Substitutions in a nanobody designed against a Bacillus group-specific protein

The surface this nanobody covered on its target, a group-specific protein from Bacillus, was made of two helical stretches and the loop between them. It offered a mix of hydrophobic side chains, polar groups and exposed backbone. Every effect described here was judged from a computer model of the complex, so neither the structures nor the outcomes were measured.

Target sequence, possibly one domain of the protein: MSKNANVLLSQIEIVIEITKNKQKEKEDPFYEDLLKRLNRLANYLQSNDYTNDGLESRRIKGAVRAYTDTGLVKSFDDPLLIELDKLETMLNEN

Starting nanobody: QVQLQESGGGLVQPGGSLRLSCAASGSLSGVIFVGWYRQVPGKERELVATIMLNGQTNFADSARGRFTISRGNAKNTVYLQMNNLKPEDTAVYYCWSFELNGGPIETWGQGTQVTVSS

Computed backbone of the complex, before any changes:
Amino acid sequence: MSKNANVLLSQIEIVIEITKNKQKEKEDPFYEDLLKRLNRLANYLQSNDYTNDGLESRRIKGAVRAYTDTGLVKSFDDPLLIELDKLETMLNEN
Amino acid sequence: QVQLQESGGGLVQPGGSLRLSCAASGSLSGVIFVGWYRQVPGKERELVATIMLNGQTNFADSARGRFTISRGNAKNTVYLQMNNLKPEDTAVYYCWSFELNGGPIETWGQGTQVTVSS
Repeated sequence: MSKNANVLLSQIEIVIEITKNKQKEKEDPFYEDLLKRLNRLANYLQSNDYTNDGLESRRIKGAVRAYTDTGLVKSFDDPLLIELDKLETMLNEN
Repeated sequence: QVQLQESGGGLVQPGGSLRLSCAASGSLSGVIFVGWYRQVPGKERELVATIMLNGQTNFADSARGRFTISRGNAKNTVYLQMNNLKPEDTAVYYCWSFELNGGPIETWGQGTQVTVSS
């Protein structure tokens, strides 16, 4: 594995924090569901010496496209858009 | 990888209209935003209007109510309709696209001059 779980966890926490701020500004089922998926992935990564079999990672796959389809994105510099793309890219490597 | 080519700029009197066109050399299907920026010499480029793949649009305050943005039916062209033009709209207008693939990827056209003067 070319990247370690600590790098992934750091990025997940960044995305969680941004998503919480978005939900605080405007409640939406998309943010609530994304937070659940991110927390599950973070817990999984912290809980064991795992092989990356892709189960919890698949719960995040496609999230950028799903977000852009919601109508919640207002600007290209939306921090959730940027950091979620970074996370999704990290999860697709290897 | 997308290349953008603007057209439709020119000289127009105050109160007039212009329609800018942006033709893409490739598919825009992977592009999240397409839009227009403008730049007055000595100032930074400023966003004018954007359109998302799902049709959602956004406008700078200076353009709201006077400008519209649309996609052509061919899907590789984006239009900026500018009405009630004012001298302060004088600028070079750039077509711009934005996509994400492990980070932001921006593409810019070469620019087209719009001059609003009597």

Numbering is sequential along each chain and follows no antibody scheme. At the start, the binder's Ile32 and Met52 lay against target Thr68, with Met52 also reaching Val73. Binder Phe33, Trp96 and Phe98 gathered around Phe76 in the target's loop, while binder residues 100 to 103 ran along the helix carrying Leu81, Asp85 and Thr89.

The first trial combined Ile32 to Val, Phe33 to Tyr and Gly102 to Val, and was expected to hurt badly. The model could no longer place the binder reliably. In CDR1, Ile32 had rested on target Thr68 and Phe33 on Ser75 and Phe76, while in CDR3 the Gly102 backbone had hydrogen-bonded to Asp85 and Thr89. A shorter side chain, an added hydroxyl or a stiffer backbone could each have been responsible.

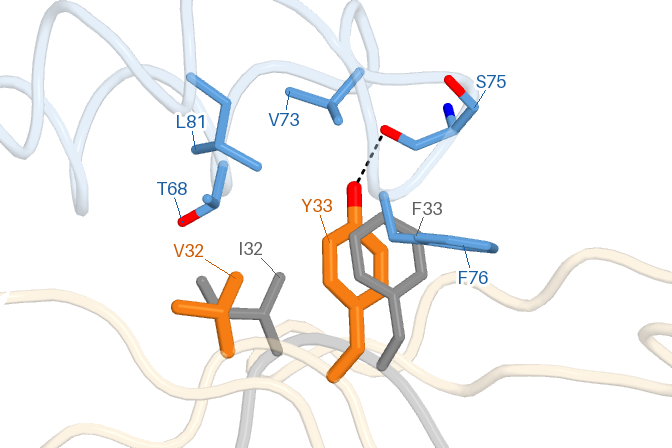
Phe33 to Tyr and Ile32 to Val near target Thr68, Ser75 and Phe76, with old side chains gray, new ones orange and target residues blue. Dashes in these pictures mark polar contacts in a single prediction; the description keeps to bonds found in a majority of the models.

Trial 2, again from the starting design, made Asn58 to Tyr, Leu100 to Phe and Gly102 to Asp. These too were expected to hurt severely, and no dependable complex emerged. Asn58 in CDR2 had hydrogen-bonded to the backbone of target Lys74, and Leu100 had sat against Leu81 and Asp85. Asp102 would plausibly repel the target's Asp85, though the three substitutions could not be separated.

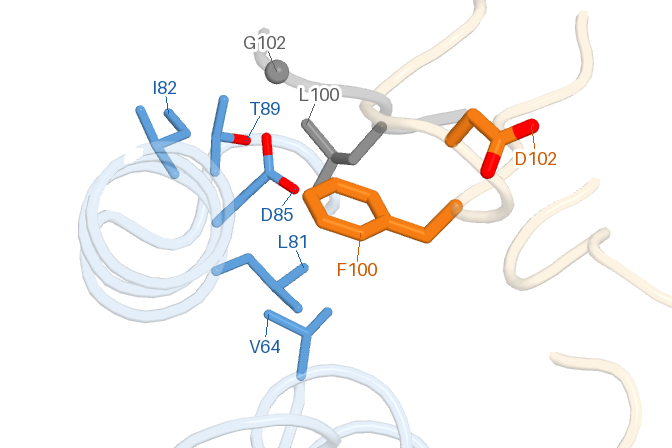
Leu100 to Phe and Gly102 to Asp, with target Leu81, Asp85 and Thr89.

Val31 to Ala, Leu53 to Ile and Asn101 to Arg, together in trial 3, were expected to help, and became part of the best design so far. Position 31 in CDR1 made no lasting contact either way. In CDR2, Leu53 had only grazed target Arg65, whereas Ile53 settled against it, perhaps because its earlier branch point suited the space. Arg101 brushed Asp85, as Asn had, and also Thr89.

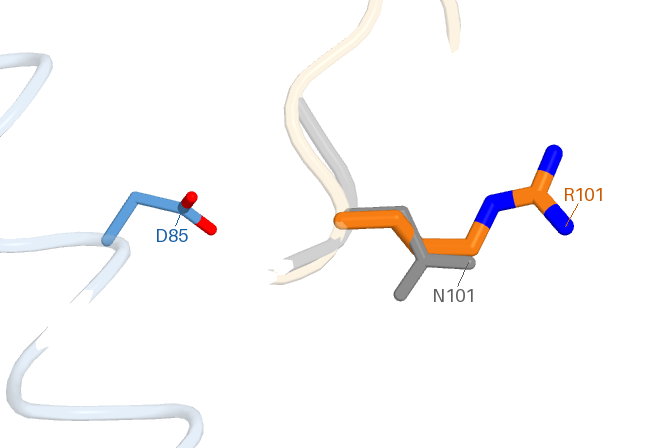
Asn101 to Arg beside target Asp85.

In trial 4, Phe98 to Ile, Leu100 to Glu and Gly103 to Ser were expected to hurt heavily, leaving the binding mode uncertain. Phe98 had leaned on target Phe76, Leu100 on Leu81 and Asp85, and Gly103 had made a backbone hydrogen bond to Asp85. Glutamate between a leucine and another acid looked a poor match, but it was not tested alone.

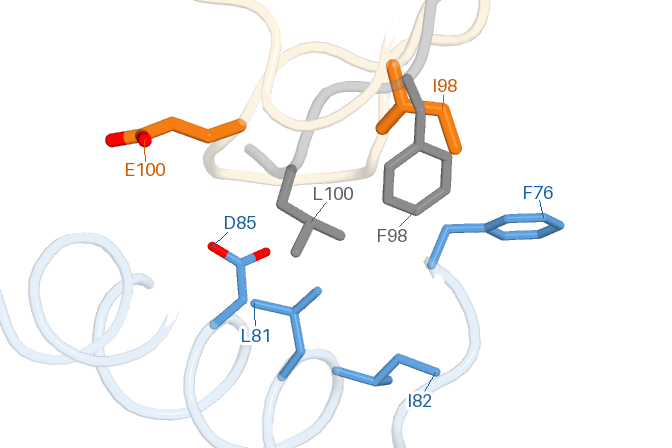
Leu100 to Glu and Phe98 to Ile, with target Phe76, Leu81 and Asp85.

Trial 5 reverted Arg101 to Asn and was expected to make little difference. Both side chains only skimmed target Asp85 and Thr89, so the positive charge apparently earned little despite the nearby acid. That pointed to position 53 or 31 as the source of the earlier gain. Arg101 stayed.

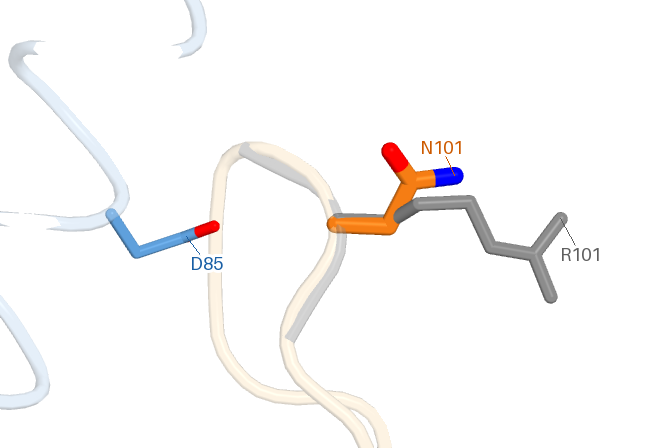
Arg101 to Asn next to target Asp85.

Leu100 to Lys, alone in trial 6, was expected to hurt greatly. With leucine's contacts to target Leu81 and Asp85 disturbed, the model found no convincing arrangement. Lysine might have seemed a natural partner for Asp85, but the position probably needed a compact hydrophobic group against Leu81. The designs carrying Glu or Phe here had fared poorly too.

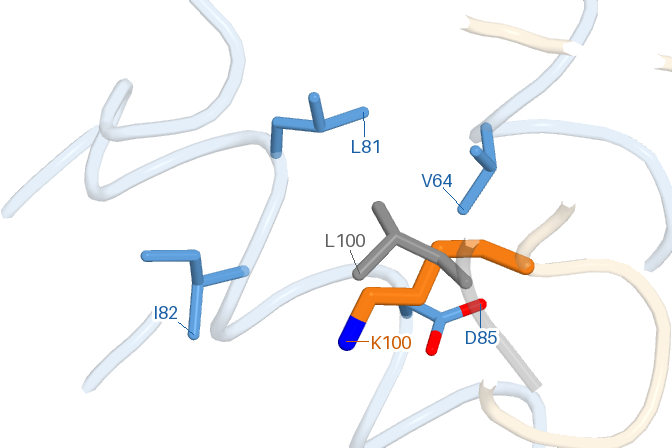
Leu100 to Lys among target Val64, Leu81, Ile82 and Asp85.

Trial 7 changed Phe33 to Leu, which was expected to hurt sharply. In the best design so far, the ring spanned target Val73, Ser75 and Phe76, and without it the binder had no well-defined position. Leucine is hydrophobic too, so the broad, flat shape of phenylalanine was likely what this loop required.

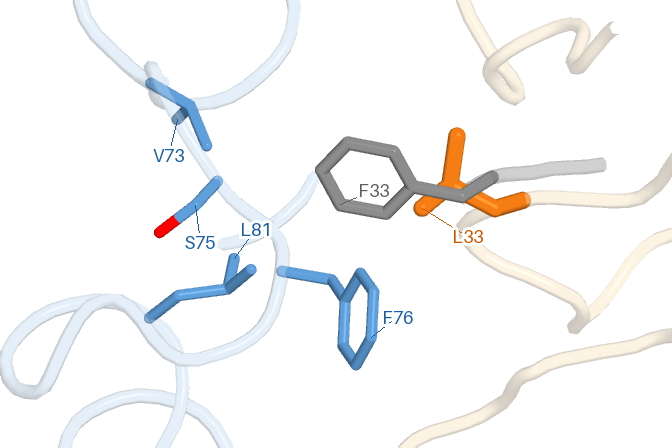
Phe33 to Leu, facing target Val73, Ser75, Phe76 and Leu81.

With Ile53 to Pro, trial 8 was expected to hurt. The close contact with target Arg65 faded to a light touch, and although binder Met52 picked up Thr68, that did not compensate. Proline has less reach and constrains the backbone. Like the original leucine, it seemed a poorer fit against arginine's long side chain.

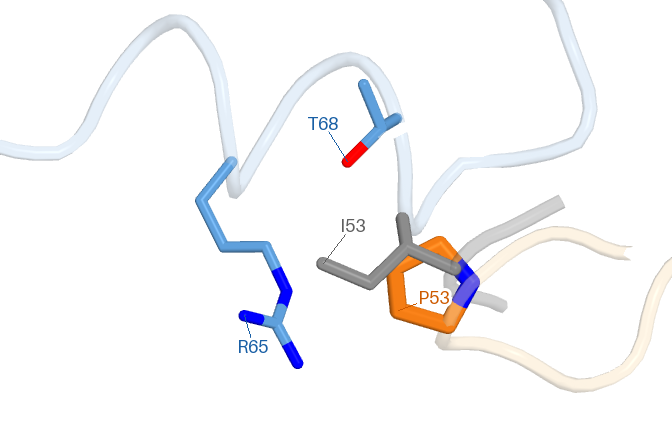
Ile53 to Pro near target Arg65 and Thr68.

Trial 9 brought together Asn54 to Leu, Phe98 to Ile and Arg101 to Lys, a set expected to hurt substantially. No trustworthy complex was predicted. Asn54 in CDR2 had hydrogen-bonded to the backbone of target Thr68, something a leucine side chain cannot do. Phe98 also gave up its ring beside Phe76, while position 101 had been only marginally involved. The blame could not be assigned.

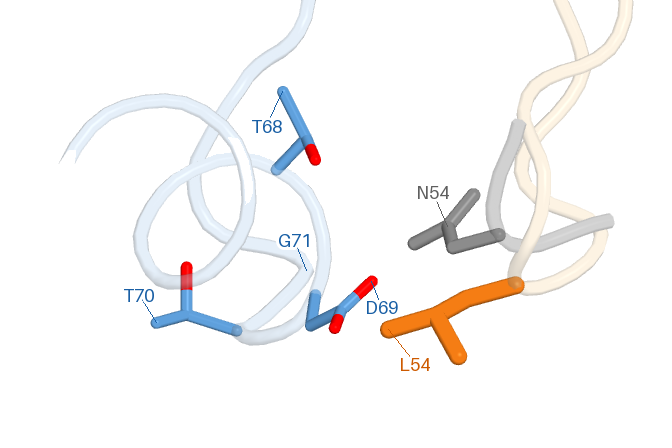
Asn54 to Leu, with target Thr68, Asp69, Thr70 and Gly71.

Ile32 to Asn, in trial 10, was expected to hurt a great deal. Isoleucine had nestled against target Thr68, and with asparagine the model lost confidence in the placement. Threonine carries a methyl group as well as a hydroxyl, and the result suggested that this spot relied on a close nonpolar fit.

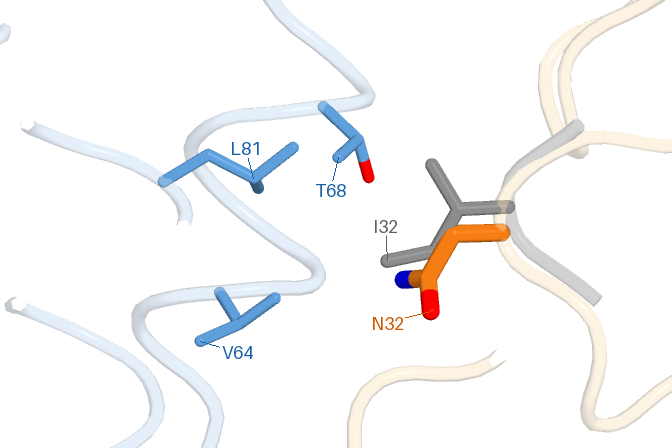
Ile32 to Asn beside target Val64, Thr68 and Leu81.

Trial 11 tested Phe98 to Ile by itself, and it was expected to hurt. Isoleucine still lay against target Phe76, but presumably could not match the contact between two aromatic rings. The complex survived, so the collapses in trials 4 and 9 must have involved the accompanying substitutions.

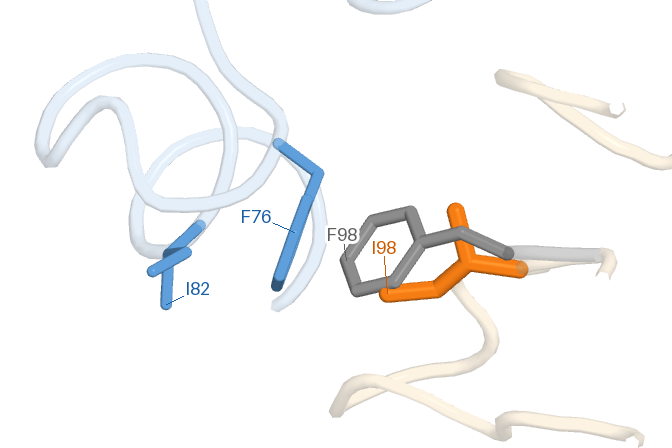
Phe98 to Ile, with target Phe76 and Ile82.

For trial 12, Arg101 to Tyr was expected to hurt. Tyrosine touched target Asp85 and Thr89 as faintly as arginine and asparagine had, so the contacts did not explain the loss.

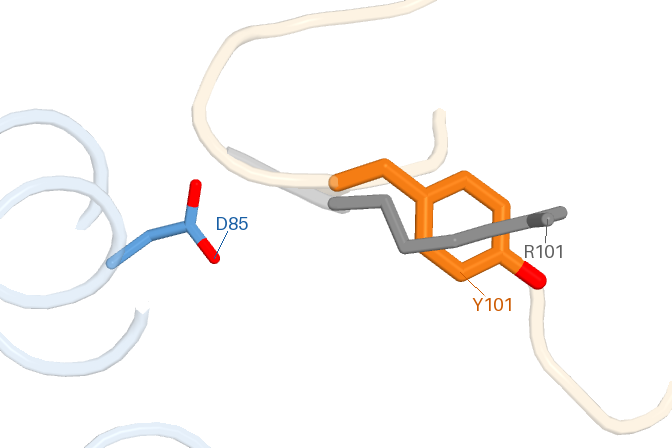
Arg101 to Tyr alongside target Asp85.

Gly103 to Ser on its own, trial 13, was expected to help and was carried forward. The backbone hydrogen bond to target Asp85 remained, and contacts appeared elsewhere, between binder Pro104 and target Ile82 and between binder Ile53 and target Thr68. Serine is less flexible than glycine and may have steadied CDR3 in a better position. The other substitutions in trial 4 had evidently masked this benefit.

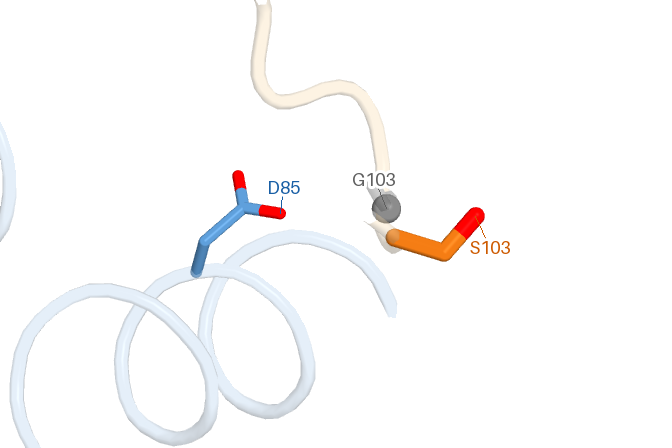
Gly103 to Ser close to target Asp85.

Trial 14 made Glu99 to Phe, which was expected to help and joined the best design so far. Neither side chain kept any regular contact with the target, leaving the gain unexplained. An effect on the shape of CDR3, or the removal of a negative charge, was possible but unproven.

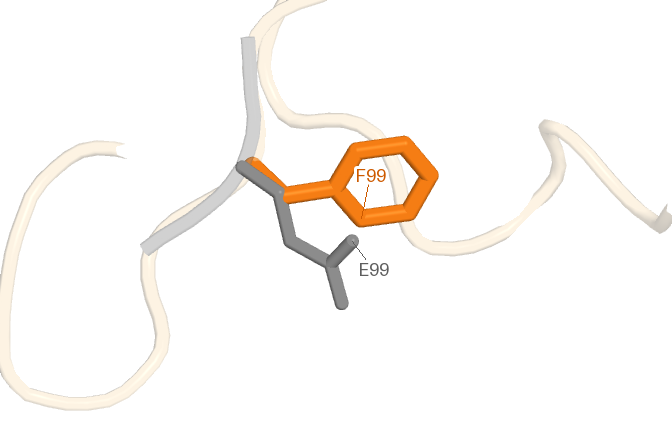
Glu99 to Phe, with no target residue near enough to draw.

In trial 15, Phe99 to Tyr, Arg101 to Asn and Ser103 to Gly were together expected to hurt. Position 99 stayed clear of the target, position 101 still brushed Asp85 and Thr89, and the backbone bond from 103 to Asp85 held. Binder Met52 gained target Thr68, but Pro104 lost Ile82. Given trials 5 and 13, losing serine was the likeliest cause, though Tyr99 may have contributed.

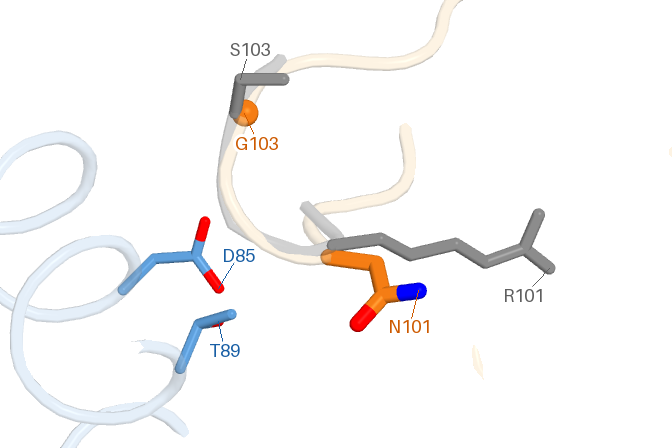
Arg101 to Asn and Ser103 to Gly, with target Asp85 and Thr89.

Phe98 to Leu, the substitution in trial 16, was expected to hurt. Leucine scarcely reached target Phe76, where phenylalanine had sat snugly. With both Ile and Leu falling short, the aromatic ring appeared to matter beyond simple hydrophobicity.

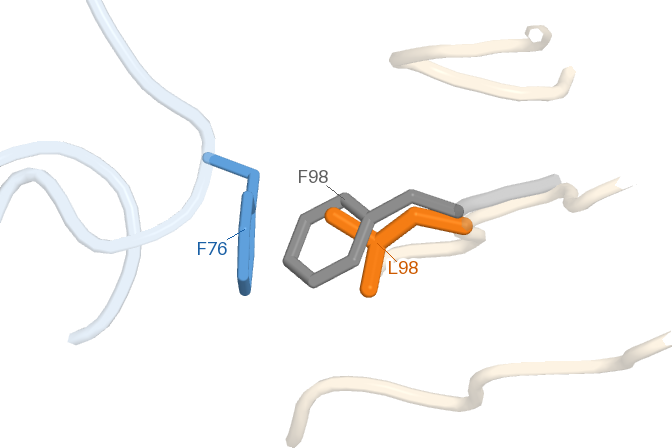
Phe98 to Leu opposite target Phe76.

Trial 17 combined Ile32 to Phe, Arg101 to Ser and Ser103 to Asn, and was expected to hurt severely. The model offered no reliable docking. A ring may have been too bulky where Ile32 met target Thr68, or Asn103 may have upset the backbone bond to Asp85. Position 101 had held only glancing contacts, but no substitution was isolated.

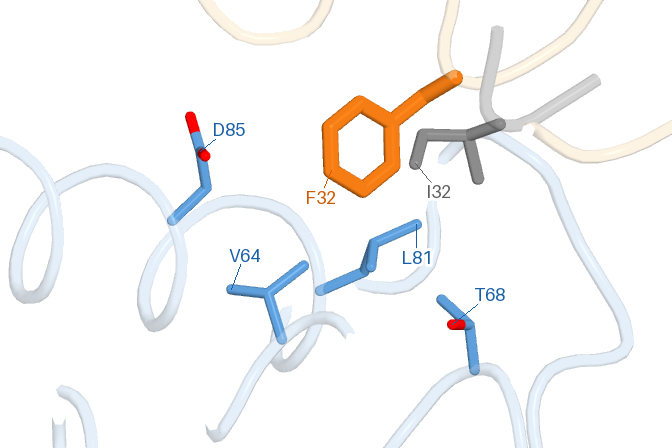
Ile32 to Phe amid target Val64, Thr68, Leu81 and Asp85.

Met52 to Tyr in trial 18 was expected to hurt badly. Methionine in CDR2 had rested on target Val73, and with tyrosine the binder could not be positioned with any certainty. A slender, flexible side chain probably fitted a space that a rigid ring could not.

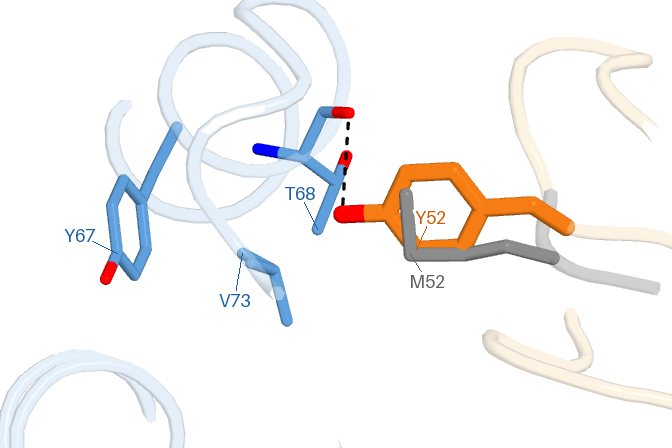
Met52 to Tyr near target Tyr67, Thr68 and Val73.

The best design overall came from trial 14 and carried Val31 to Ala, Leu53 to Ile, Glu99 to Phe, Asn101 to Arg and Gly103 to Ser. Its interface was modelled with confidence and predicted to be far better than the starting one.

Final nanobody: QVQLQESGGGLVQPGGSLRLSCAASGSLSGAIFVGWYRQVPGKERELVATIMINGQTNFADSARGRFTISRGNAKNTVYLQMNNLKPEDTAVYYCWSFFLRGSPIETWGQGTQVTVSS

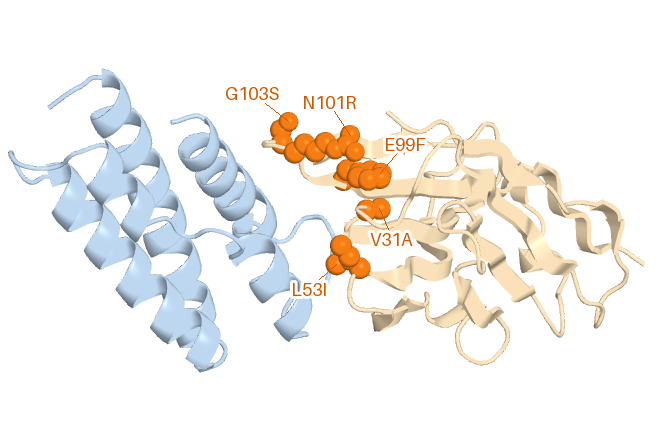
The whole final complex, with the target pale blue, the binder pale orange and side chains that differ from the start as orange spheres.

For this target, the predictions favored a closely fitted hydrophobic interface. Target Phe76 was best served by phenylalanines at binder positions 33 and 98, alongside the untested Trp96. Thr68 and Arg65 suited branched nonpolar side chains, with Ile32 against the former and Ile53 against both. Val73 suited the flexible Met52, and Leu81 the compact Leu100. The polar contacts involved backbone, with binder Asn54 bonding to that of target Thr68, and the binder's own backbone at Gly102 and Ser103 meeting Asp85, Gly102 also reaching Thr89. Serine was preferred to glycine at 103, where it came with Pro104 resting on target Ile82, and Phe was preferred to Glu at 99 for no visible reason.

The predictions argued against aliphatic replacements at 33 or 98, a polar residue at 32, tyrosine at 52 or 101, and proline at 53. Positive charge near Asp85 brought no clear benefit at 101 and was very costly at 100. Asn54 and Gly102 were changed only in combinations, all of which fared poorly, so keeping them was the cautious choice.